# Sequential mutation of a minibinder against an Intestinibaculum porci recombinase

Target, the recombinase (possibly a single domain of it): MDKEYHLDRYFDFSQYSEDFFEEEGHQDILDDYKEYLEEFTLELEKSLKPKTIARHLFNVSFYLIDYCLFYSGDDLEGSLSLGNLDDFFGRWYQYKCMWSTPTSVKQTIAGLKKFYKVMLAHGHIDNEHYDDFIDTIKEYKDDWAIAMAEFNTPKDDFWW

Starting binder, 92 residues: SNLPFLKDEKDGAYMKILMQYIEKNGSPKQKKILKKIQEEIAKNNNGEESLKKLKKLFDELVEVFLKEKEEKGIKVSREQLKEKAKEVAESR

A model of the two together, with the target as the first chain:
């Protein structure tokens, strides 16, 4: 019986330039993210249903792969930075994802918390990295949800 | 290609902006298609089948929108629509 999720779906890069993978280190970052997402999936499978796993994988991979790797050019350590988290949730995610909502912001944050806890448990980040991430989320999550709600509010200023 | 429709960084902004405009100003035919899109989004289903359905519905919405504009003597290409919606999104 096929699972409702397959990691291969998150690593189809035919829409991206092959020149991207010729740049120094980008293929290594991708290979690392594949390993990390496999570890994440195995942890989620211990306690979560397939549909919930699929949602976390989509939300987390959209940040790590579509934004951090392909837009920002950053690895796991860079993905934890305030700069990347704030640009993603406060700007990029709002208009690069058709279905993003204040609820999907919260769901992505929940997925990222689980993901970075797995990264900590596997030694890919340390306690300082994890604690800084948690502090960042605590400080900015409400502002990000408000910014998303404002972006999604219909405006009268549009004409054609 | 098996890439999800909505991972294209160029498309997300104009889809949201156009849907917001149509919700407020759209014709009954446009609003009917928009409702189907909104219902599929509300399912919160990120599976490949759902994403393909959303792409098909959005393409239909754009086609109807552009056709109805042309019937009113307003020529708008898909590229002009995309560029204008992106401009609106970036001004927010």
């Amino acid at each position: 019986m096929d699972k409702e999720y397959h990691l291969d779906r998150y690593f189809d890069f035919s829409q991206y330039s092959e020149d991207f993978f010729e740049e120094e280190g980008h293929q290594d970052i991708l290979d690392d993210y594949k390993e990390y997402l496999e570890e994440f999936t195995l942890e989620l499978e211990k306690s979560l249903k397939p549909k919930t796993i699929a949602r976390h994988l989509f939300n987390v991979s959209f940040y790590l792969i579509d934004y951090c790797l392909f837009y920002s050019g950053d690895d796991l350590e860079g993905s934890l930075s305030l700069g990347n988290l704030d640009d993603f949730f406060g700007r990029w995610y709002q208009y690069k994802c058709m279905w993003s909502t204040p609820t999907s912001v919260k769901q992505t944050i929940a997925g990222l918390k689980k993901f970075y806890k797995v990264m900590l448990a596997h030694g890919h980040i340390d306690n300082e990295h994890y604690d800084d991430f948690i502090d960042t989320i605590k400080e900015y999550k409400d502002d990000w949800a408000i910014a998303m709600a404002e972006f999604n509010t219909p405006k009268d200023d549009f004409w054609w | 290609s098996n890439l999800p429709f909505l991972k294209d960084e160029k498309d997300g902004a104009y889809m949201k902006i156009l849907m917001q405009y149509i919700e407020k100003n759209g014709s009954p035919k446009q609003k009917k298609i928009l409702k189907k899109i909104q219902e599929e989004i509300a399912k919160n289903n990120n599976g490949e089948e759902s994403l393909k359905k959303l792409k098909k519905l959005f393409d239909e919405l754009v086609e109807v929108f552009l056709k109805e504009k042309e019937e009113k003597g307003i020529k708008v290409s898909r590229e002009q629509l995309k560029e204008k919606a992106k401009e609106v999104a970036e001004s927010r």

The site on the target included a hydrophobic patch around Met98 and Trp99, the neighbouring Tyr95, and a C-terminal stretch from Phe151 to Trp160 that mixed aromatic and charged residues. All structures and binding changes were computed by modelling the interface, and none was measured. Each trial mutated the running best, initially the starting binder.

## Trial 1

The variant had alanine in place of Met19 and glycine in place of Ala89; its predicted affinity matched the running best. Met19, in helix 1, had rested against target Met98, and Ala89, in helix 4, had grazed target Tyr95. Neither smaller residue kept a steady contact, which suggested that these contacts were dispensable or offset by new packing elsewhere. The starting binder was retained.

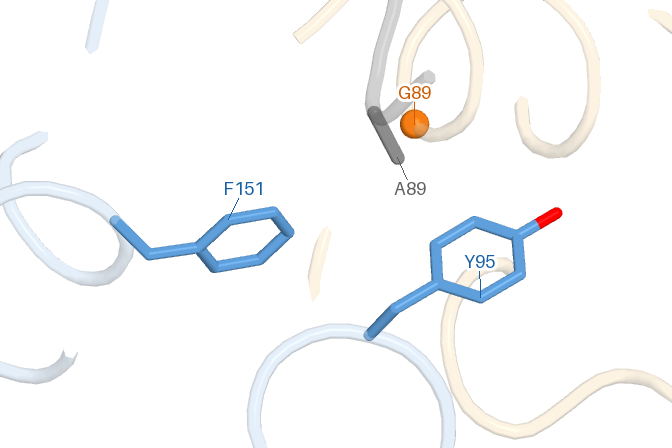
Glycine in place of Ala89 near target Tyr95 and Phe151, with the old side chain gray, the new orange and the target's residues blue. Here and below, any dashes link polar atoms that lie close in one sampled model; some don't hold up in repeat predictions, and the text doesn't count them.

## Trial 2

With tryptophan in place of Phe5, glutamate in place of Leu6 and isoleucine in place of Leu54, the modelled association seemed to hold. Leu6, in the N-terminal loop, and Leu54, in helix 3, had both lain against target Met98 and Trp99. Their replacements only brushed the target, but Trp5 reached that patch, perhaps compensating with its large ring. None was carried forward.

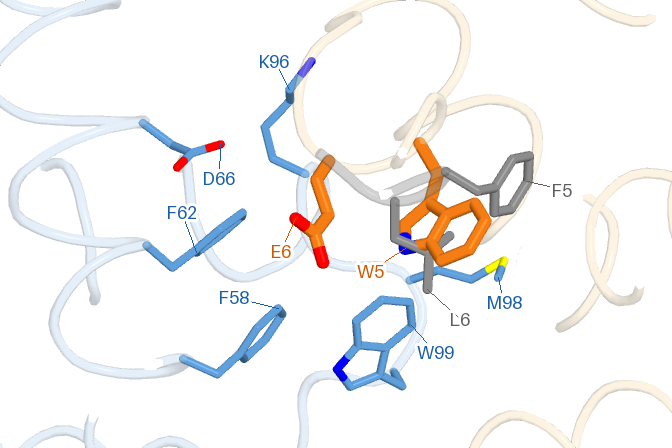
Glutamate in place of Leu6 and tryptophan in place of Phe5, with target Phe62, Lys96, Met98 and Trp99.

## Trial 3

Swapping in isoleucine in place of Met15 and tyrosine in place of Arg92 left a weaker predicted binder. Met15 had contacted target Met98, while the terminal Arg92 had hydrogen-bonded to the backbone of target Phe151, despite sitting near the like-charged target Lys155. The variant could not be placed reliably, so neither mutation could be singled out. Both were discarded.

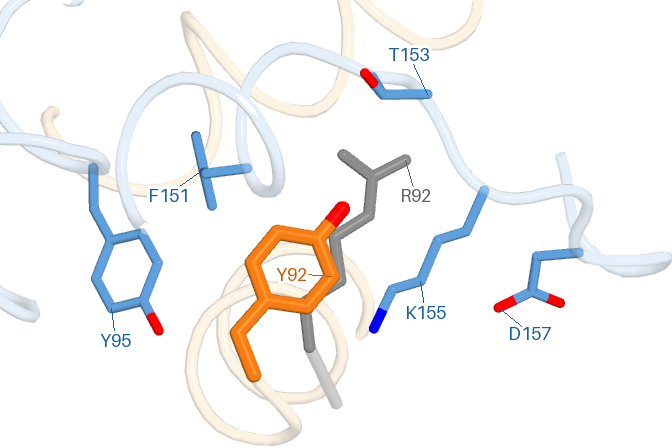
Tyrosine in place of Arg92, with target Phe151, Lys155 and Asp157.

## Trial 4

Carrying proline in place of Ala85, the binder was impaired in predicted binding. Ala85 had only grazed target Phe158, and the variant's binding mode was uncertain. Proline lacks the amide hydrogen needed within a helix, so it may have distorted helix 4, which lay along the target's aromatic tail. Alanine was kept.

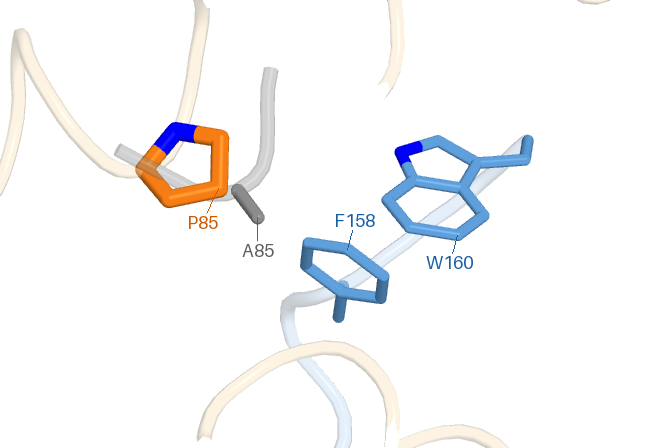
Proline in place of Ala85, laid onto the earlier design's pose, with target Phe158 and Trp160.

## Trial 5

Taken alone, isoleucine in place of Lys52 was predicted to bind the target more tightly than the running best. Neither residue at this helix 3 position touched the target steadily, so the effect was presumably indirect. Nearby, binder Glu48 gained a salt bridge with target Arg9 and binder Leu51 met target Phe58, although binder Leu54 left target Trp99. This variant became the running best.

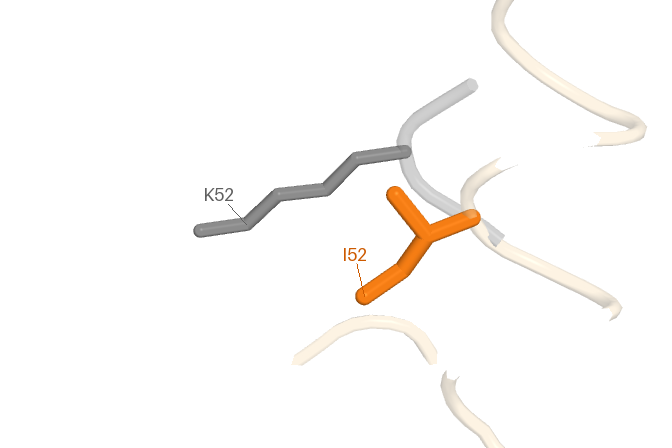
Isoleucine in place of Lys52, with no target residue close enough to be drawn.

## Trial 6

The variant had methionine in place of Lys24; its predicted affinity decreased sharply. Lys24, in helix 1, had lain against target Pro154, Lys155 and Asp156, forming a salt bridge with the last in the starting design. The variant had no reliable placement. Methionine is similarly long but neutral, suggesting that the positive charge mattered. Lysine was kept.

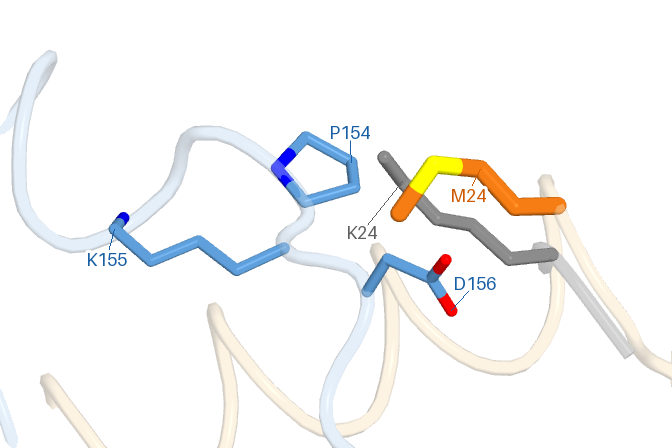
Methionine in place of Lys24, laid onto the earlier design's pose, with target Pro154, Lys155 and Asp156.

## Trial 7

With leucine in place of Ile37 and tyrosine in place of Ile41, both in helix 2, the modelled association seemed to deteriorate. Position 37 remained marginal. Tyr41 kept the packing against target Trp99 and added a hydrogen bond to its backbone, but binder Leu51 lost target Phe58 and Trp99. The bulkier ring may have crowded the patch, though it was not tested alone. The pair was dropped.

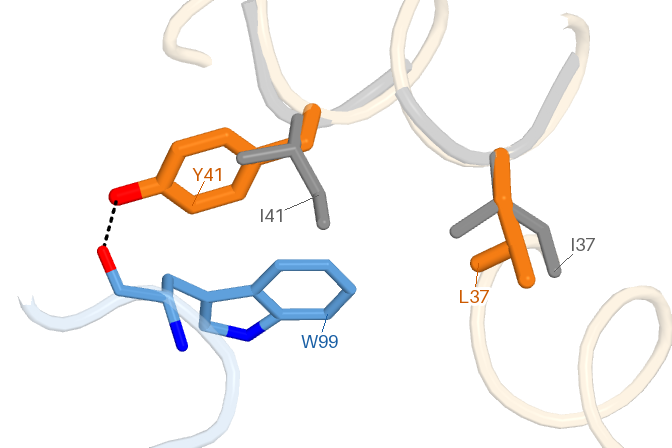
Tyrosine in place of Ile41 and leucine in place of Ile37 beside target Trp99, with the old binder laid onto the new pose.

## Trial 8

Swapping in tyrosine in place of Phe5 and phenylalanine in place of Glu9 left an about equally good predicted binder. Position 5 made no steady contact either way. Position 9 traded a backbone hydrogen bond with target Lys96 for packing against target Met98 and Trp99, possibly an even exchange. The running best stood.

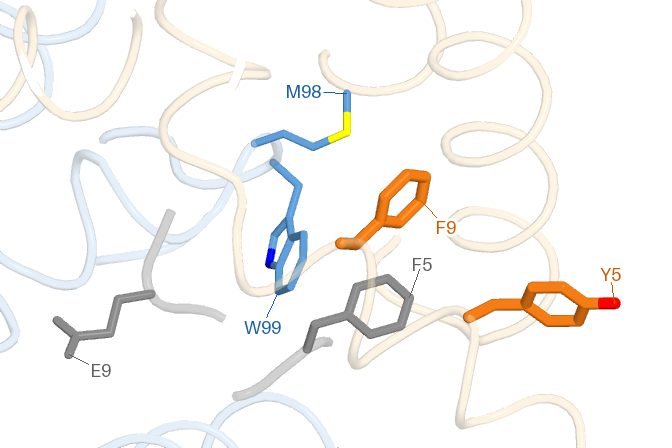
Phenylalanine in place of Glu9 and tyrosine in place of Phe5 near target Met98 and Trp99, with the old binder laid onto the new pose.

## Trial 9

Carrying isoleucine in place of Asn2 and valine in place of Ile17, the binder was improved in predicted binding. Position 2 still had no steady contact. In helix 1, Ile17 had only brushed target Trp159, whereas Val17 settled against target Phe151 and Trp159. The shorter side chain may have fitted these rings better, although its effect was not isolated. Both mutations entered the running best.

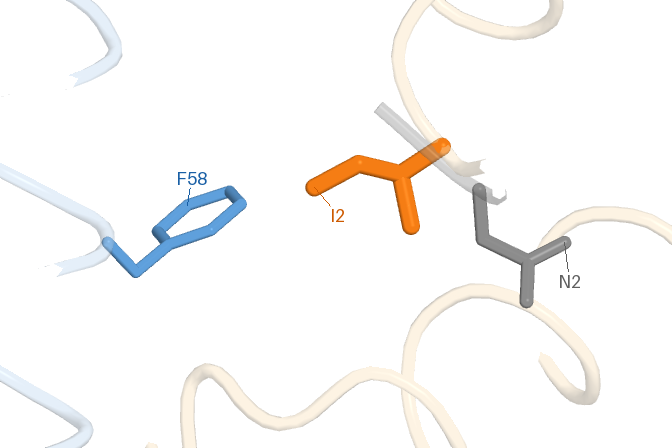
Isoleucine in place of Asn2, with target Phe58.

## Trial 10

The variant with glutamine in place of Leu18 and lysine in place of Leu51 was predicted to bind far less tightly. Leu18 had contacted target Trp159, and Leu51 target Phe58 and Trp99. The binder adopted a different pose, with Gln18 hydrogen-bonding to the backbone of target Lys96 and Met98, and Lys51 disengaged. Polar groups were probably poor substitutes for leucines against aromatic rings. Both were rejected.

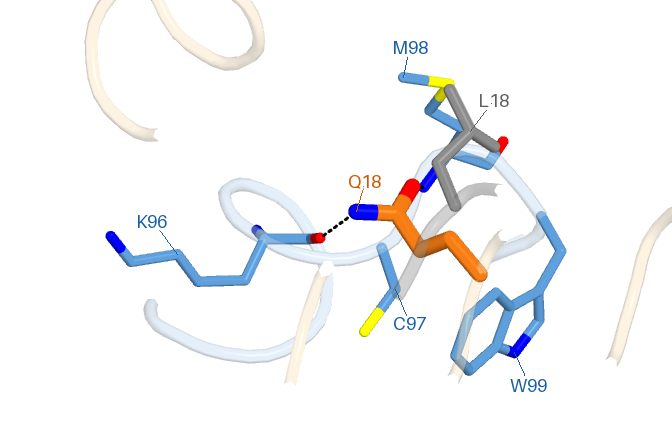
Glutamine in place of Leu18 near target Lys96 to Trp99, with the old binder laid onto the new pose.

## Trial 11

The variant had leucine in place of Phe5; its predicted affinity matched the running best. Phe5 had by then come to rest against target Met98, and Leu5 gave up that contact, which apparently contributed little. Phenylalanine stayed.

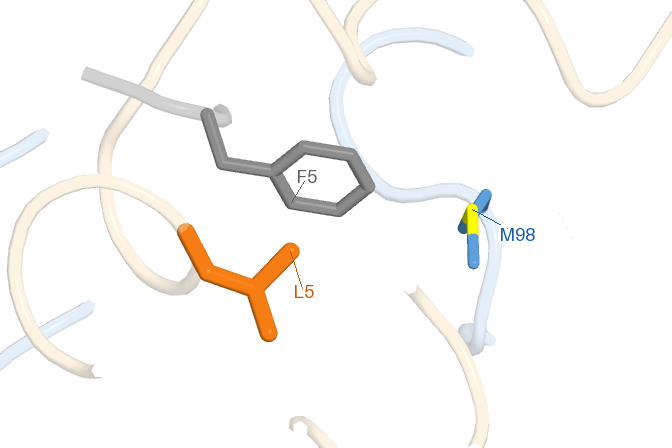
Leucine in place of Phe5, with target Met98.

## Trial 12

With methionine in place of Lys24, now on the newer running best, the modelled association seemed to deteriorate greatly. Met24 only skimmed target Pro154, Lys155 and Asp156, where lysine had packed. The pose shifted, and binder Tyr14 lost its backbone hydrogen bond with target Tyr95. The repeated result supported a need for positive charge near target Asp156, and Lys24 remained.

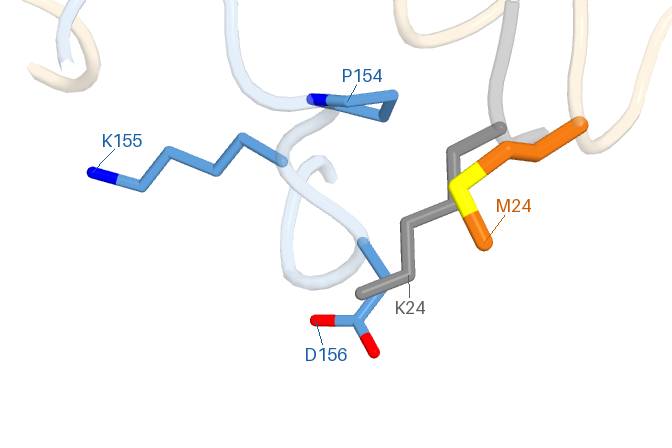
Methionine in place of Lys24, with target Pro154, Lys155 and Asp156.

## Trial 13

Swapping in isoleucine in place of Ala13, lysine in place of Glu23 and threonine in place of Phe65 left a weaker predicted binder. Position 23 contacted target Pro154 with either charge. Ile13 lost light contacts with target Tyr95 and Lys96, and Thr65 one with target Trp159. Binder Val17 and Leu18 also left that tryptophan, which may explain the decline without identifying the responsible mutation. None was kept.

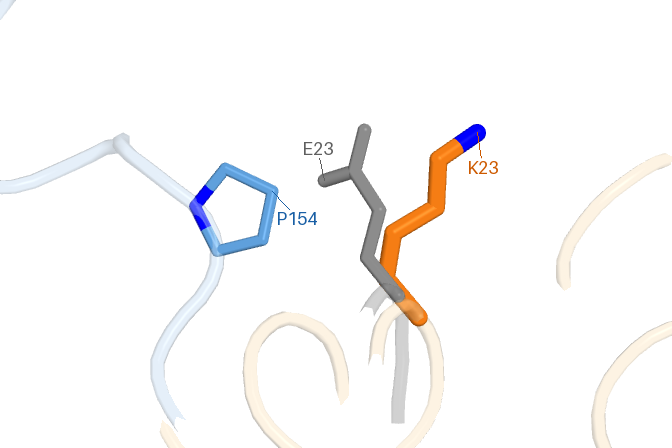
Lysine in place of Glu23, with target Pro154.

## Trial 14

Carrying alanine in place of Pro4, leucine in place of Ile37 and isoleucine in place of Val88, the binder was improved in predicted binding. Ala4 and Leu37 made no steady contact. In helix 4, Ile88 kept valine's packing against target Trp159 and extended to target Asp157. Its extra carbon plausibly filled space along the tail, though the other mutations may have helped indirectly. All three joined the running best.

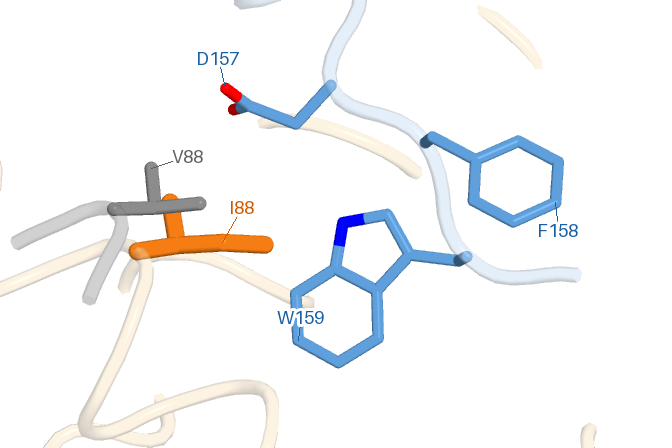
Isoleucine in place of Val88, with target Asp157, Phe158 and Trp159.

## Trial 15

The variant with phenylalanine in place of Leu3 and glutamine in place of Met15 was predicted to bind more tightly. Leu3 had contacted target Arg9 and Tyr10, whereas Phe3 nestled among target Tyr10, Phe58, Phe62, Asp66 and Trp99, largely aromatic surroundings suited to a ring. Gln15 turned a glancing contact with target Met98 into packing and a hydrogen bond to its backbone. The pose shifted, and binder Ser1 and Ile2 formed backbone hydrogen bonds with target Asp12 and Arg9, respectively. Either mutation could have contributed, and both entered the running best.

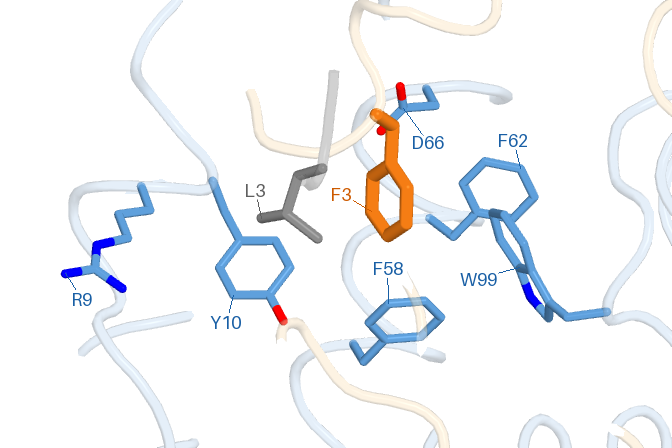
Phenylalanine in place of Leu3, with target Tyr10, Phe58, Phe62, Asp66 and Trp99.

## Trial 16

The variant had tryptophan in place of Phe3 and valine in place of Glu48; its predicted affinity decreased sharply. Trp3, perhaps too large for the aromatic pocket, lay instead against target Asp12 and Tyr16, and the N-terminal backbone hydrogen bonds disappeared. Val48 touched target Tyr10 but could not form the salt bridge with target Arg9, which binder Glu49 took over. The two effects were not separable, and both mutations were discarded.

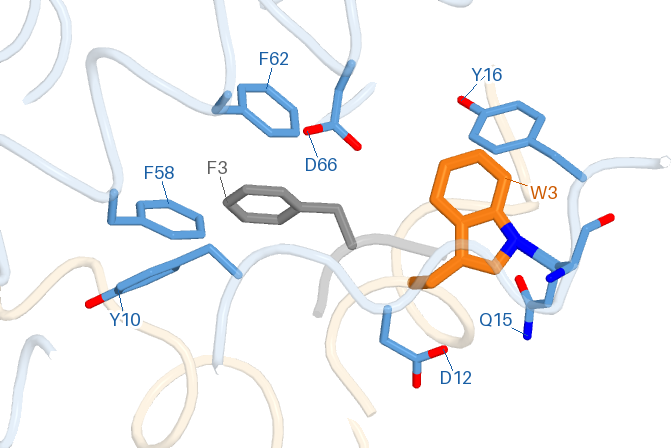
Tryptophan in place of Phe3, with target Asp12, Tyr16, Phe58 and Phe62.

## Trial 17

With leucine in place of Phe5 and tyrosine in place of Phe65, the modelled association seemed to deteriorate. Leu5 lost only light contacts with target Gln15 and Trp99. Phe65, in helix 3, had packed against target Trp160, whereas Tyr65 merely grazed target Phe158 to Trp160. Binder Leu6 and Asp8 also lost backbone hydrogen bonds with target Lys96. Since Leu5 had been neutral in an earlier background, the added hydroxyl was the likelier cause. Neither was adopted.

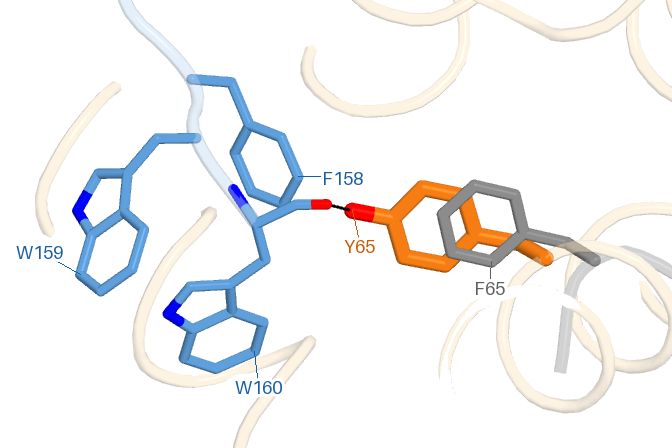
Tyrosine in place of Phe65, with target Phe158, Trp159 and Trp160.

## Overall best design and target preferences

The best design came from trial 15 and combined the mutations of trials 5, 9, 14 and 15. It was predicted to bind far better than the starting binder, with a confidently modelled interface.

Final binder: SIFAFLKDEKDGAYQKVLMQYIEKNGSPKQKKILKKLQEEIAKNNNGEESLIKLKKLFDELVEVFLKEKEEKGIKVSREQLKEKAKEIAESR

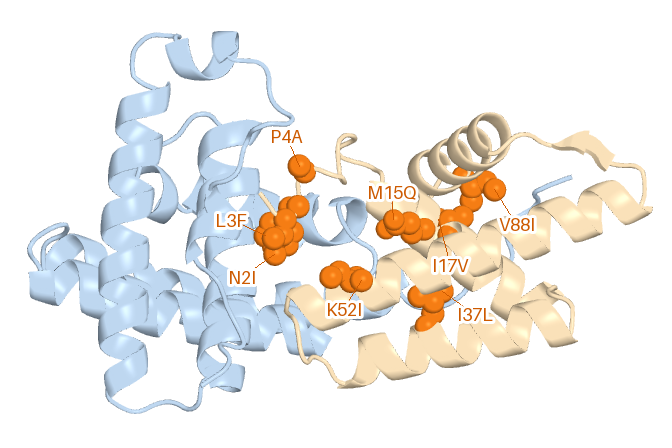
The final complex, with the target pale blue, the binder pale orange and side chains differing from the start as orange spheres.

The predictions favored nonpolar side chains against the target's aromatic surfaces. Binder Phe3 occupied the pocket lined by target Tyr10, Phe58, Phe62 and Trp99, with binder Leu6, Ile41 and Leu51 also against that tryptophan. Binder Val17, Leu18 and Ile88 met target Trp159, and binder Phe65 met target Trp160.

Polar groups were favored where they had specific partners. The clearest case was binder Lys24 beside target Asp156. Binder Glu48 paired with target Arg9, while binder Gln15, Lys16 and Gln20 hydrogen-bonded to the target's backbone. Binder position 5 was comparatively tolerant, and isoleucine was favored at 52 without touching the target.

The predictions argued most directly against neutral methionine at binder position 24 and proline at 85. On the weaker evidence of combined mutations, they also disfavored polar residues at 18 and 51, larger rings at 3 and 41, and replacement of Phe65.